# Mutating a minibinder against ThsB

The target was the Thoeris protein ThsB TIR-like domain-containing protein from Methanobacteriaceae.

Target sequence: MFESESRLYDIFISHIGQNEEEYNTFTEKLAAAHDFEFKNYGILEKDKITGEELQEQIMPVGIVIILSGLYNKYKDIIKKQIDIANKLEKPIIVIRPYGMENVPPELEEAAVDIIGWNAPCIVDAIVENYLE

Starting binder, 90 residues: QEPPSGDEDRYRKKERRERRRAMRSALRRLIKRYMYVLKQIERKIAEGPGGLSEAEREKLLRKRKRLKRVIKVYMKMLDEVEKEEREDQQ

Co-folded model of the target and the binder:
Amino acid sequence: MFESESRLYDIFISHIGQNEEEYNTFTEKLAAAHDFEFKNYGILEKDKITGEELQEQIMPVGIVIILSGLYNKYKDIIKKQIDIANKLEKPIIVIRPYGMENVPPELEEAAVDIIGWNAPCIVDAIVENYLE
Amino acid sequence: QEPPSGDEDRYRKKERRERRRAMRSALRRLIKRYMYVLKQIERKIAEGPGGLSEAEREKLLRKRKRLKRVIKVYMKMLDEVEKEEREDQQ
Repeated sequence: MFESESRLYDIFISHIGQNEEEYNTFTEKLAAAHDFEFKNYGILEKDKITGEELQEQIMPVGIVIILSGLYNKYKDIIKKQIDIANKLEKPIIVIRPYGMENVPPELEEAAVDIIGWNAPCIVDAIVENYLE
Repeated sequence: QEPPSGDEDRYRKKERRERRRAMRSALRRLIKRYMYVLKQIERKIAEGPGGLSEAEREKLLRKRKRLKRVIKVYMKMLDEVEKEEREDQQ
């Protein structure tokens, strides 16, 4: 009953406060997903990457998506986002980089699910773990 | 005179107040929504067997537990915001 389709999912997709190829590719892939609508609270504004401002972005969402490739490249910025998601008790889905089977242990420990770059699988993981 | 540090401090204080007010409003709205969802989950769990598979029941129990933790965090944040607001208005 409470797992009936929420037609608009409030999500936070990990980011570095500016355009970045993996982030843009992932958001476009998710936006093209069939029968799935979402609002991404991860605003791409460089001045919006402070801890308080990131907390404001994460606070209203039902799921946090962490791109493991961004974590590998921008560890400090993404770790801050993970720490905030944990503080706020938000479920975290970790996305493996394309063609990779492994994620860092810290991400494996934090994640409720770890999914590759497959839009239907990502959508299913979001719906399954979403905090209404 | 160009903006002295006094005028800049006044502007930053006003901005902080407005941000805090928005935070309080957002927290109240989120807590209300989450309390409603928690009530619905607890009602579904209380209906007992016959309507839920074992897997569905376990999923609801996990969501209930996480939702209770989120509500606790947000209520603590709201208390802090409201305390700061009272102190600022004195």

Every structure and effect described here came from a prediction model, and no binding was measured.

## Lys63Arg + Arg66Phe

This mutant ranked far worse than the starting sequence. Both positions lie on the binder's second helix, where Lys63 had hydrogen-bonded to the backbone of target Tyr130, and Arg66 to that of target Glu89 while resting against target Pro91 and Leu131. The model could not place the mutant reliably, so its contacts could not be read. Phenylalanine has no side-chain hydrogen-bond donor, which makes it the likelier culprit, although the two mutations were not separated.

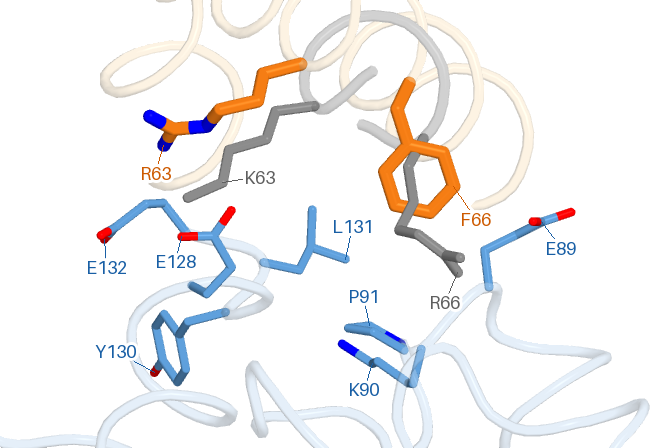
Arg66Phe and Lys63Arg near target Glu89, Pro91, Tyr130 and Leu131, with old side chains in gray, new ones in orange and target residues in blue. These views use one predicted model apiece and draw its polar contacts as dashes; only those that persist from model to model count as bonds in the text.

## Arg66Leu + Leu67Val

With these neighboring mutations, the ranking fell far below the parent sequence. Leu66 still lay against target Leu131 but gave up the contacts with target Glu89 and Pro91, and the shorter Val67 only grazed Leu131. On the first helix, binder Tyr34 lost its hydrogen bond to target Lys90, and Ile41 left target Phe2. A hydrophobic side chain at 66 seemed a poor substitute for arginine, whose long stem and polar tip serve different partners.

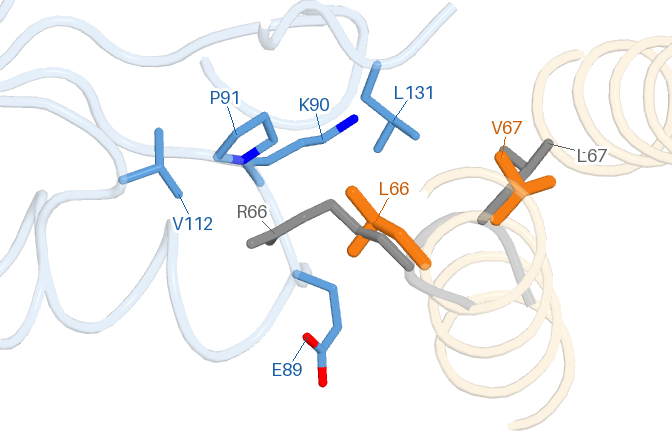
Arg66Leu and Leu67Val beside target Glu89, Pro91 and Leu131.

## Arg19Met + Val70Ala

The mutant ranked about level with the parent sequence. Arg19, on the first helix, had formed salt bridges with target Glu52 and Glu56, which the uncharged methionine merely brushed. On the second helix, Ala70 kept valine's contact with target Glu89 but not with Leu131. Meanwhile binder Arg66 gained a salt bridge to Glu89 and Tyr34 reached Leu131, as some first-helix packing elsewhere disappeared. Gains and losses may have cancelled.

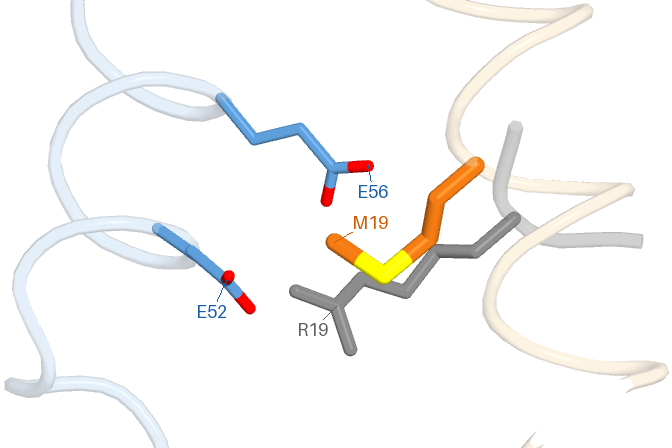
Arg19Met opposite target Glu52 and Glu56.

## Arg43Ala + Leu60Phe

These mutations made little difference to the ranking, and the parent sequence was kept. Neither Arg43 on the first helix nor Leu60 on the second had made lasting contact with the target. Ala43 made none either, while the larger Phe60 reached target Phe2. That aromatic contact at the edge of the interface brought no evident benefit.

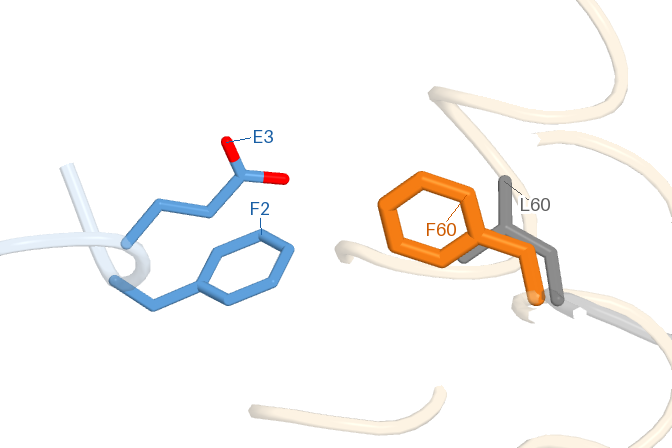
Leu60Phe with target Phe2 and Glu3.

## Arg62Met + Val70Ile

By the model, this mutant was much less likely to bind. Methionine removed the faint contact between Arg62, on the second helix, and target Glu128. Ile70 touched target Glu89 and Leu131 just as valine had, but binder Val73 came away from target Leu88, and Ile41 from Phe2. The extra bulk at 70 may have held the helix off the surface, or the charge at 62 may have mattered. The contacts alone did not explain so large a drop.

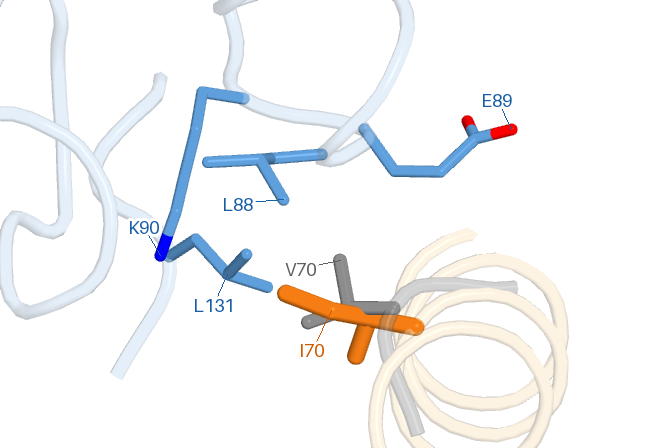
Val70Ile among target Leu88, Glu89, Lys90 and Leu131.

## Met23Leu + Leu27Ala

The pair ranked worse than the parent sequence. These first-helix positions, a turn apart, both faced target Met59. Leu23 kept that contact but lost methionine's reach to target Glu56, and Ala27 was almost too short to meet Met59. Binder Met77 moved against Met59, yet the design still fell behind, plausibly because this exposed hydrophobic side chain was less well covered.

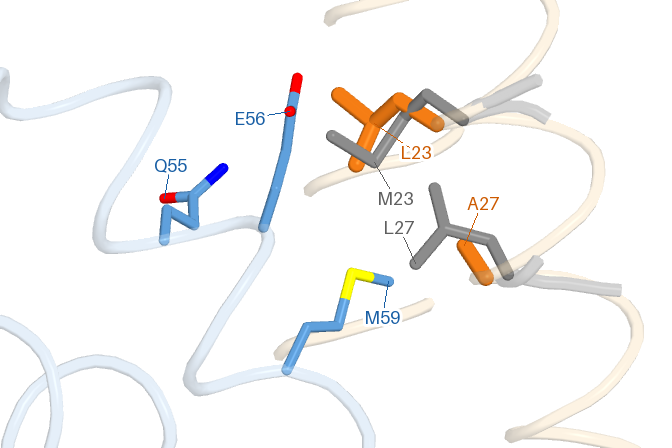
Met23Leu and Leu27Ala facing target Gln55, Glu56 and Met59.

## Met23Val + Val37Ser

This mutant ranked better and became the parent sequence. Val23 stayed against target Glu56 but drew back from Met59. Farther along the first helix, Ser37 preserved valine's contact with target Glu132 and added a hydrogen bond to its backbone. Binder Arg33 lost its own bond to that backbone, and Gln40 and Ile41 both left target Phe2.

A short hydroxyl side chain may suit the polar end of the target chain better than valine, though the credit could not be divided between the mutations. The contacts with Phe2 appeared dispensable.

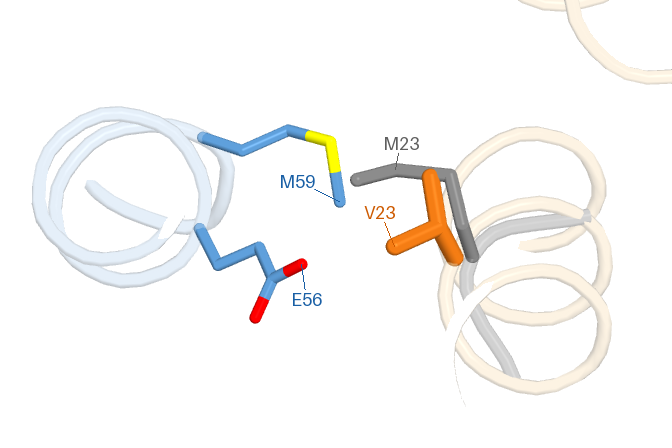
Met23Val next to target Glu56 and Met59.

## Leu27Ile + Leu61Ile

Conservative as they were, these mutations ranked worse than the new parent sequence. Ile27 still lay against target Met59, and position 61, on the binder's second helix, was off the interface before and after. The only contact lost was between binder Val23 and target Glu56, which hardly accounted for the result. Isoleucine branches close to the backbone and may have fitted these helices less comfortably than leucine.

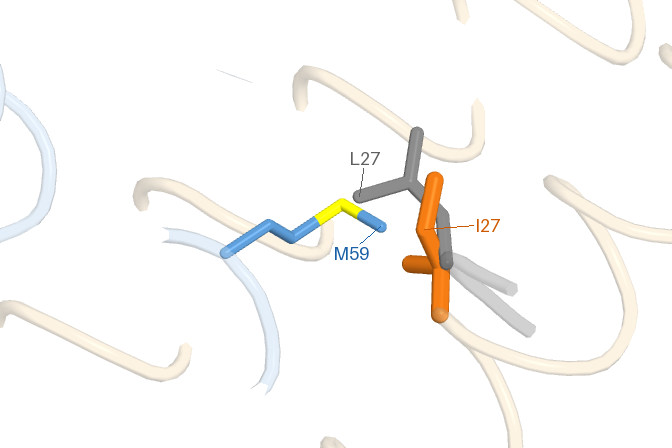
Leu27Ile against target Met59.

## Ala22Arg + Val70Ala

The model judged this mutant more likely to bind, and both mutations were carried forward. Ala22 had made no lasting contact, whereas arginine reached from the first helix to form a salt bridge with target Glu56. Ala70 again kept target Glu89 and let go of Leu131, which binder Tyr34 picked up. Binder Arg19 and Arg33 gained packing against target Glu52 and Glu132, respectively, while Tyr74 parted from target Met59 and Leu30 from target Pro60.

Val70Ala had made no net difference when paired with the removal of Arg19. One reading of both results is that the acidic patch rewards positive charge, while a small residue at 70 lets the second helix settle.

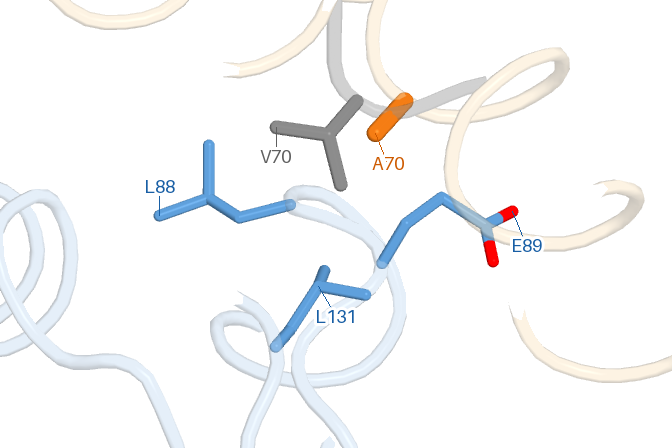
Val70Ala with target Leu88, Glu89 and Leu131.

## Leu30Trp + Arg66Asp

Against the updated parent sequence, this mutant ranked worse. Leu30 had touched target Met59, and tryptophan extended that packing to target Pro60 and Val61 while hydrogen-bonding to the Met59 backbone. Asp66, however, lost arginine's salt bridge and backbone hydrogen bond with target Glu89, along with the Pro91 contact, and only skimmed Leu131. Putting a negative charge near Glu89 probably outweighed anything the tryptophan offered.

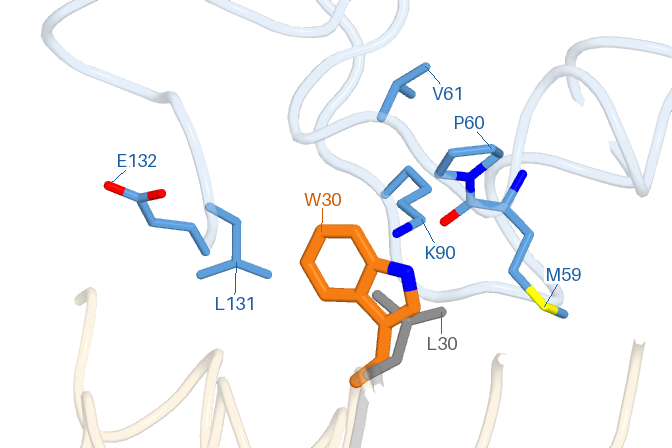
Leu30Trp near target Met59, Pro60 and Val61.

## Leu30Ala + Met77Ile

The predicted likelihood of binding dropped. Ala30 no longer reached target Met59, and on the second helix Ile77 exchanged methionine's packing against target Lys87 and Leu88 for glancing contacts with Gln55 and Leu88. Binder Tyr74 shifted its backbone hydrogen bond from Leu88 to Met59, and Val23 moved against Met59. These adjustments apparently could not make up for shortening two hydrophobic side chains.

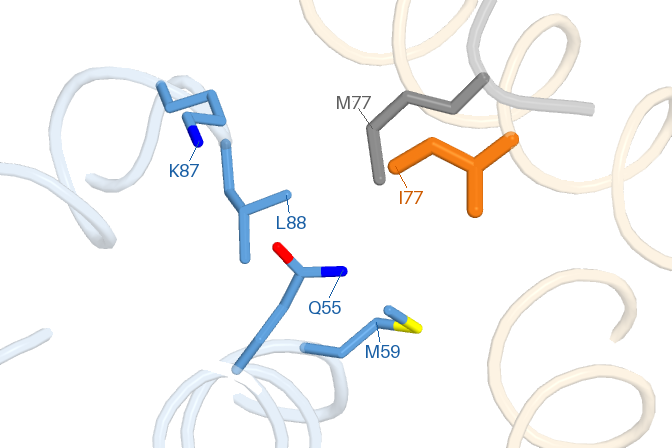
Met77Ile with target Gln55, Met59, Lys87 and Leu88.

## Arg19Tyr + Lys63Asp

This mutant also ranked below the parent sequence. Tyr19 rested against target Glu52 and Glu56 but could not replace arginine's salt bridges to them and to Glu53. Lys63 had donated hydrogen bonds to the backbone of target Glu128 and Tyr130, whereas aspartate simply lay against Leu131. Binder Lys59 took over the Tyr130 bond but lost its salt bridge to Glu128, and Tyr74 lost its bond to target Lys90. Both mutations removed positive charge facing acidic surfaces, a likely reason for the decline.

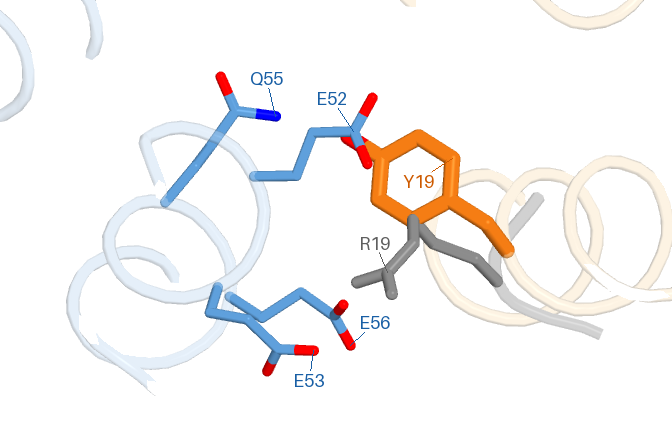
Arg19Tyr opposite target Glu52, Glu53 and Glu56.

## Val23Ala + Tyr34Met

By the model, the mutant was less likely to bind. Val23 had by then been only lightly in contact with the target, and alanine lost touch altogether. Met34 kept tyrosine's packing against target Leu131, but neither its hydrogen bond to Lys90 nor its contact with Glu132. Binder Ser37 also lost its bond to Glu132, and Arg19 left target Glu52. Tyr34 had more to lose than Val23, so its replacement was probably the costlier.

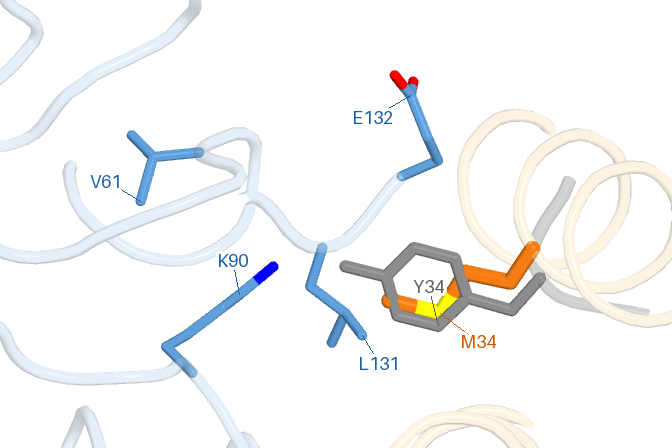
Tyr34Met among target Val61, Lys90, Leu131 and Glu132.

## Gln1Asn + Ser5Thr

The ranking was essentially unchanged, and the parent sequence stayed. Both positions lie in the binder's N-terminal loop, and neither engaged the target before or after. Exchanging similar polar residues there gave the interface nothing new.

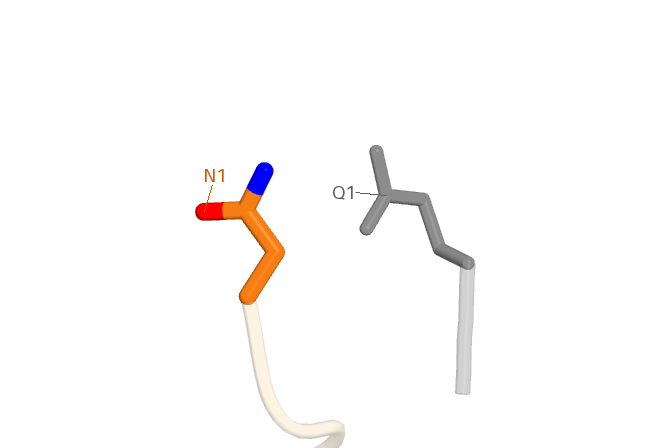
Gln1Asn, with the old binder laid onto the new pose and no target residue near enough to draw.

## Lys63Leu + Arg69Tyr

These second-helix mutations ranked worse. Leu63 could not make lysine's hydrogen bonds to the backbone of target Glu128 and Tyr130, and sat only loosely by target Asn129, Tyr130 and Leu131. Tyr69 stayed against target Glu89 but without arginine's salt bridge. At both sites proximity survived while the polar interaction vanished, suggesting that shape alone was not enough.

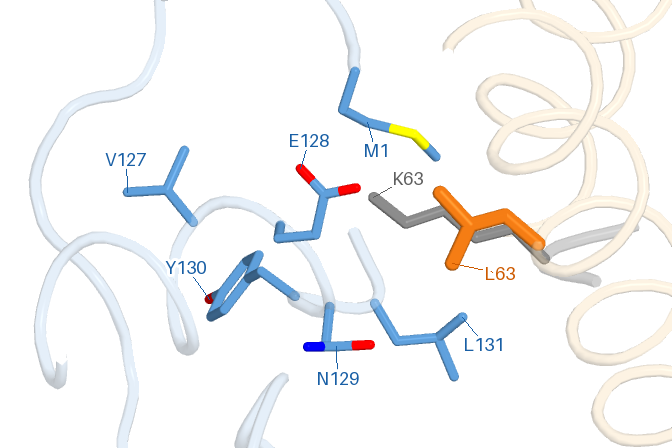
Lys63Leu beside target Glu128, Asn129, Tyr130 and Leu131.

## Tyr34Ile + Tyr74His

The mutant ranked far worse, and the binder shifted on the target. The two tyrosines, one from each helix, had both hydrogen-bonded to target Lys90. Ile34 lost that bond and scarcely reached target Leu131 and Glu132. His74 kept its bond to Lys90 but lost both the packing and the backbone hydrogen bond with target Leu88. Binder Arg22 and Ser37 lost their polar links as well, so the tyrosines may have set the orientation of the whole binder.

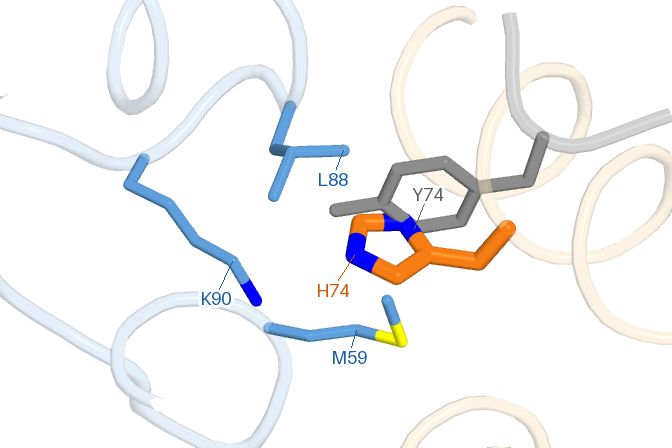
Tyr74His near target Met59, Leu88 and Lys90.

## Arg33Ile + Gly51Glu

The model rated this mutant about the same as the parent sequence, which was retained. Ile33 lay against target Glu132 much as arginine had, and position 51, in the loop between the binder's helices, stayed clear of the target. Arg33 had made no salt bridge in the parent, which may be why its charge could be spared.

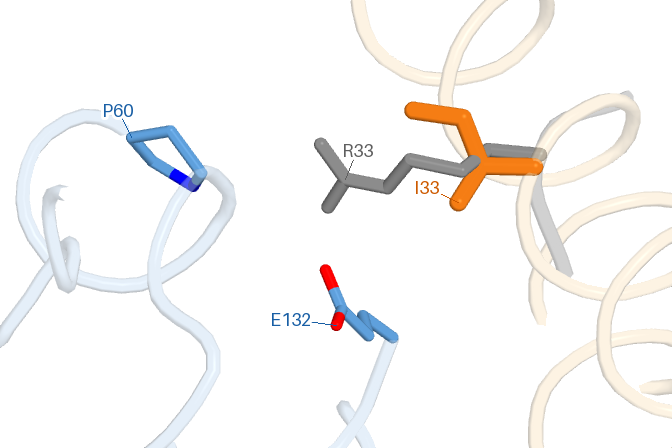
Arg33Ile with target Pro60 and Glu132.

## Arg33Lys + Leu67Lys

This pair neither raised nor lowered the ranking appreciably, and it was not carried forward. Lys33 made only slight contact with target Glu132. Lys67 traded leucine's packing against target Leu131 for a hydrogen bond to the Glu132 backbone. The exchange looked roughly even, as though position 67 could use either kind of interaction provided its side chain reached far enough.

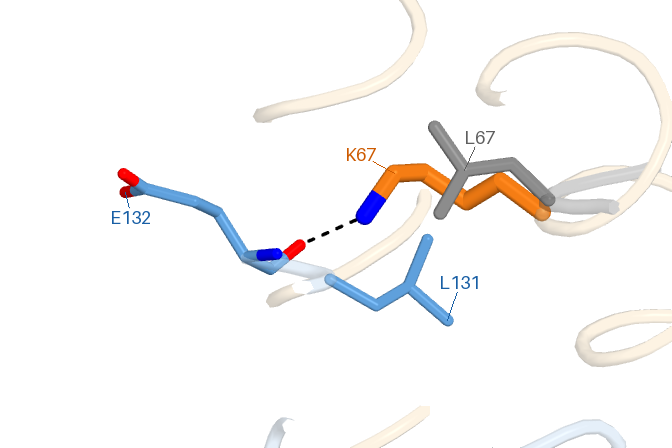
Leu67Lys next to target Leu131 and Glu132.

## Tyr34Trp + Leu67Pro

By the model, this mutant was far less likely to bind. In the parent sequence both residues had lain against target Leu131, with Tyr34 also bonding to Lys90 and touching Glu132. No trustworthy arrangement emerged for the mutant complex. Proline probably disrupted the second helix, and tryptophan lacks tyrosine's hydroxyl, but their separate effects remained unknown.

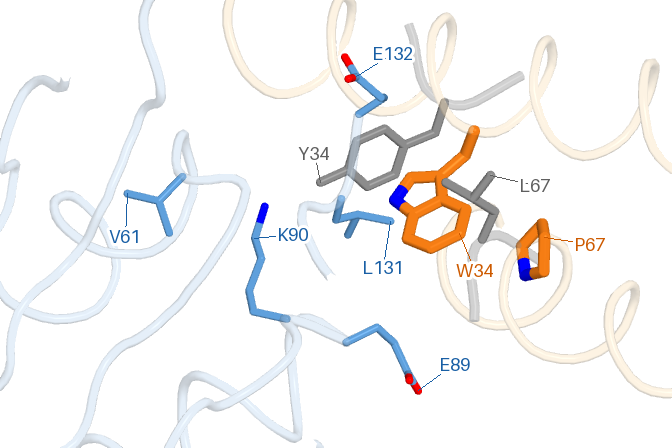
Tyr34Trp and Leu67Pro near target Lys90, Leu131 and Glu132.

## The resulting design

The best design overall carried Ala22Arg + Met23Val + Val37Ser + Val70Ala. It ranked better than the starting sequence, and its interface was predicted with confidence.

Final sequence: QEPPSGDEDRYRKKERRERRRRVRSALRRLIKRYMYSLKQIERKIAEGPGGLSEAEREKLLRKRKRLKRAIKVYMKMLDEVEKEEREDQQ

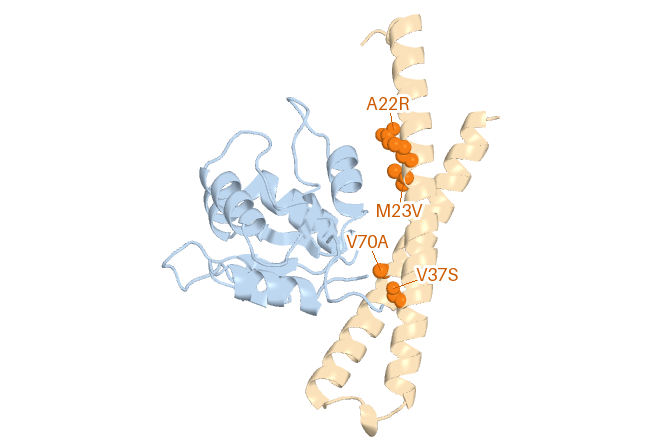
The whole final complex, with the target in pale blue, the binder in pale orange and side chains that differ from the start as orange spheres.

## What this target wants from a binder

The predictions favored long, positively charged side chains facing the target's acidic residues and exposed backbone. Binder Arg19 and Arg22 served the patch of target Glu52, Glu53 and Glu56. Binder Arg66 and Arg69 served target Glu89, and binder Lys59 and Lys63 the stretch from target Glu128 to Tyr130. Every mutant that replaced Lys63 or Arg66 ranked lower, although each also carried another mutation.

Between these charged sites, the model favored tyrosines at binder positions 34 and 74, which bonded to target Lys90 while covering Leu131 and Leu88. It preferred binder Leu27 and Leu30 over target Met59, and binder Met77 against target Lys87 and Leu88. The improved designs had smaller residues at binder positions 23 and 70, and a serine at 37 that bonded to the backbone of target Glu132. Position 33 and the loop positions tested were permissive, and contact with target Phe2 brought no clear predicted gain.

The predictions argued against acidic or hydrophobic residues at binder positions 63 and 66, replacing the tyrosines, trimming the hydrophobic side chains at 27, 30 and 77, adding bulk at 70, and putting proline in the second helix. Because the mutations came in pairs, each of these preferences is an inference from the pattern of results.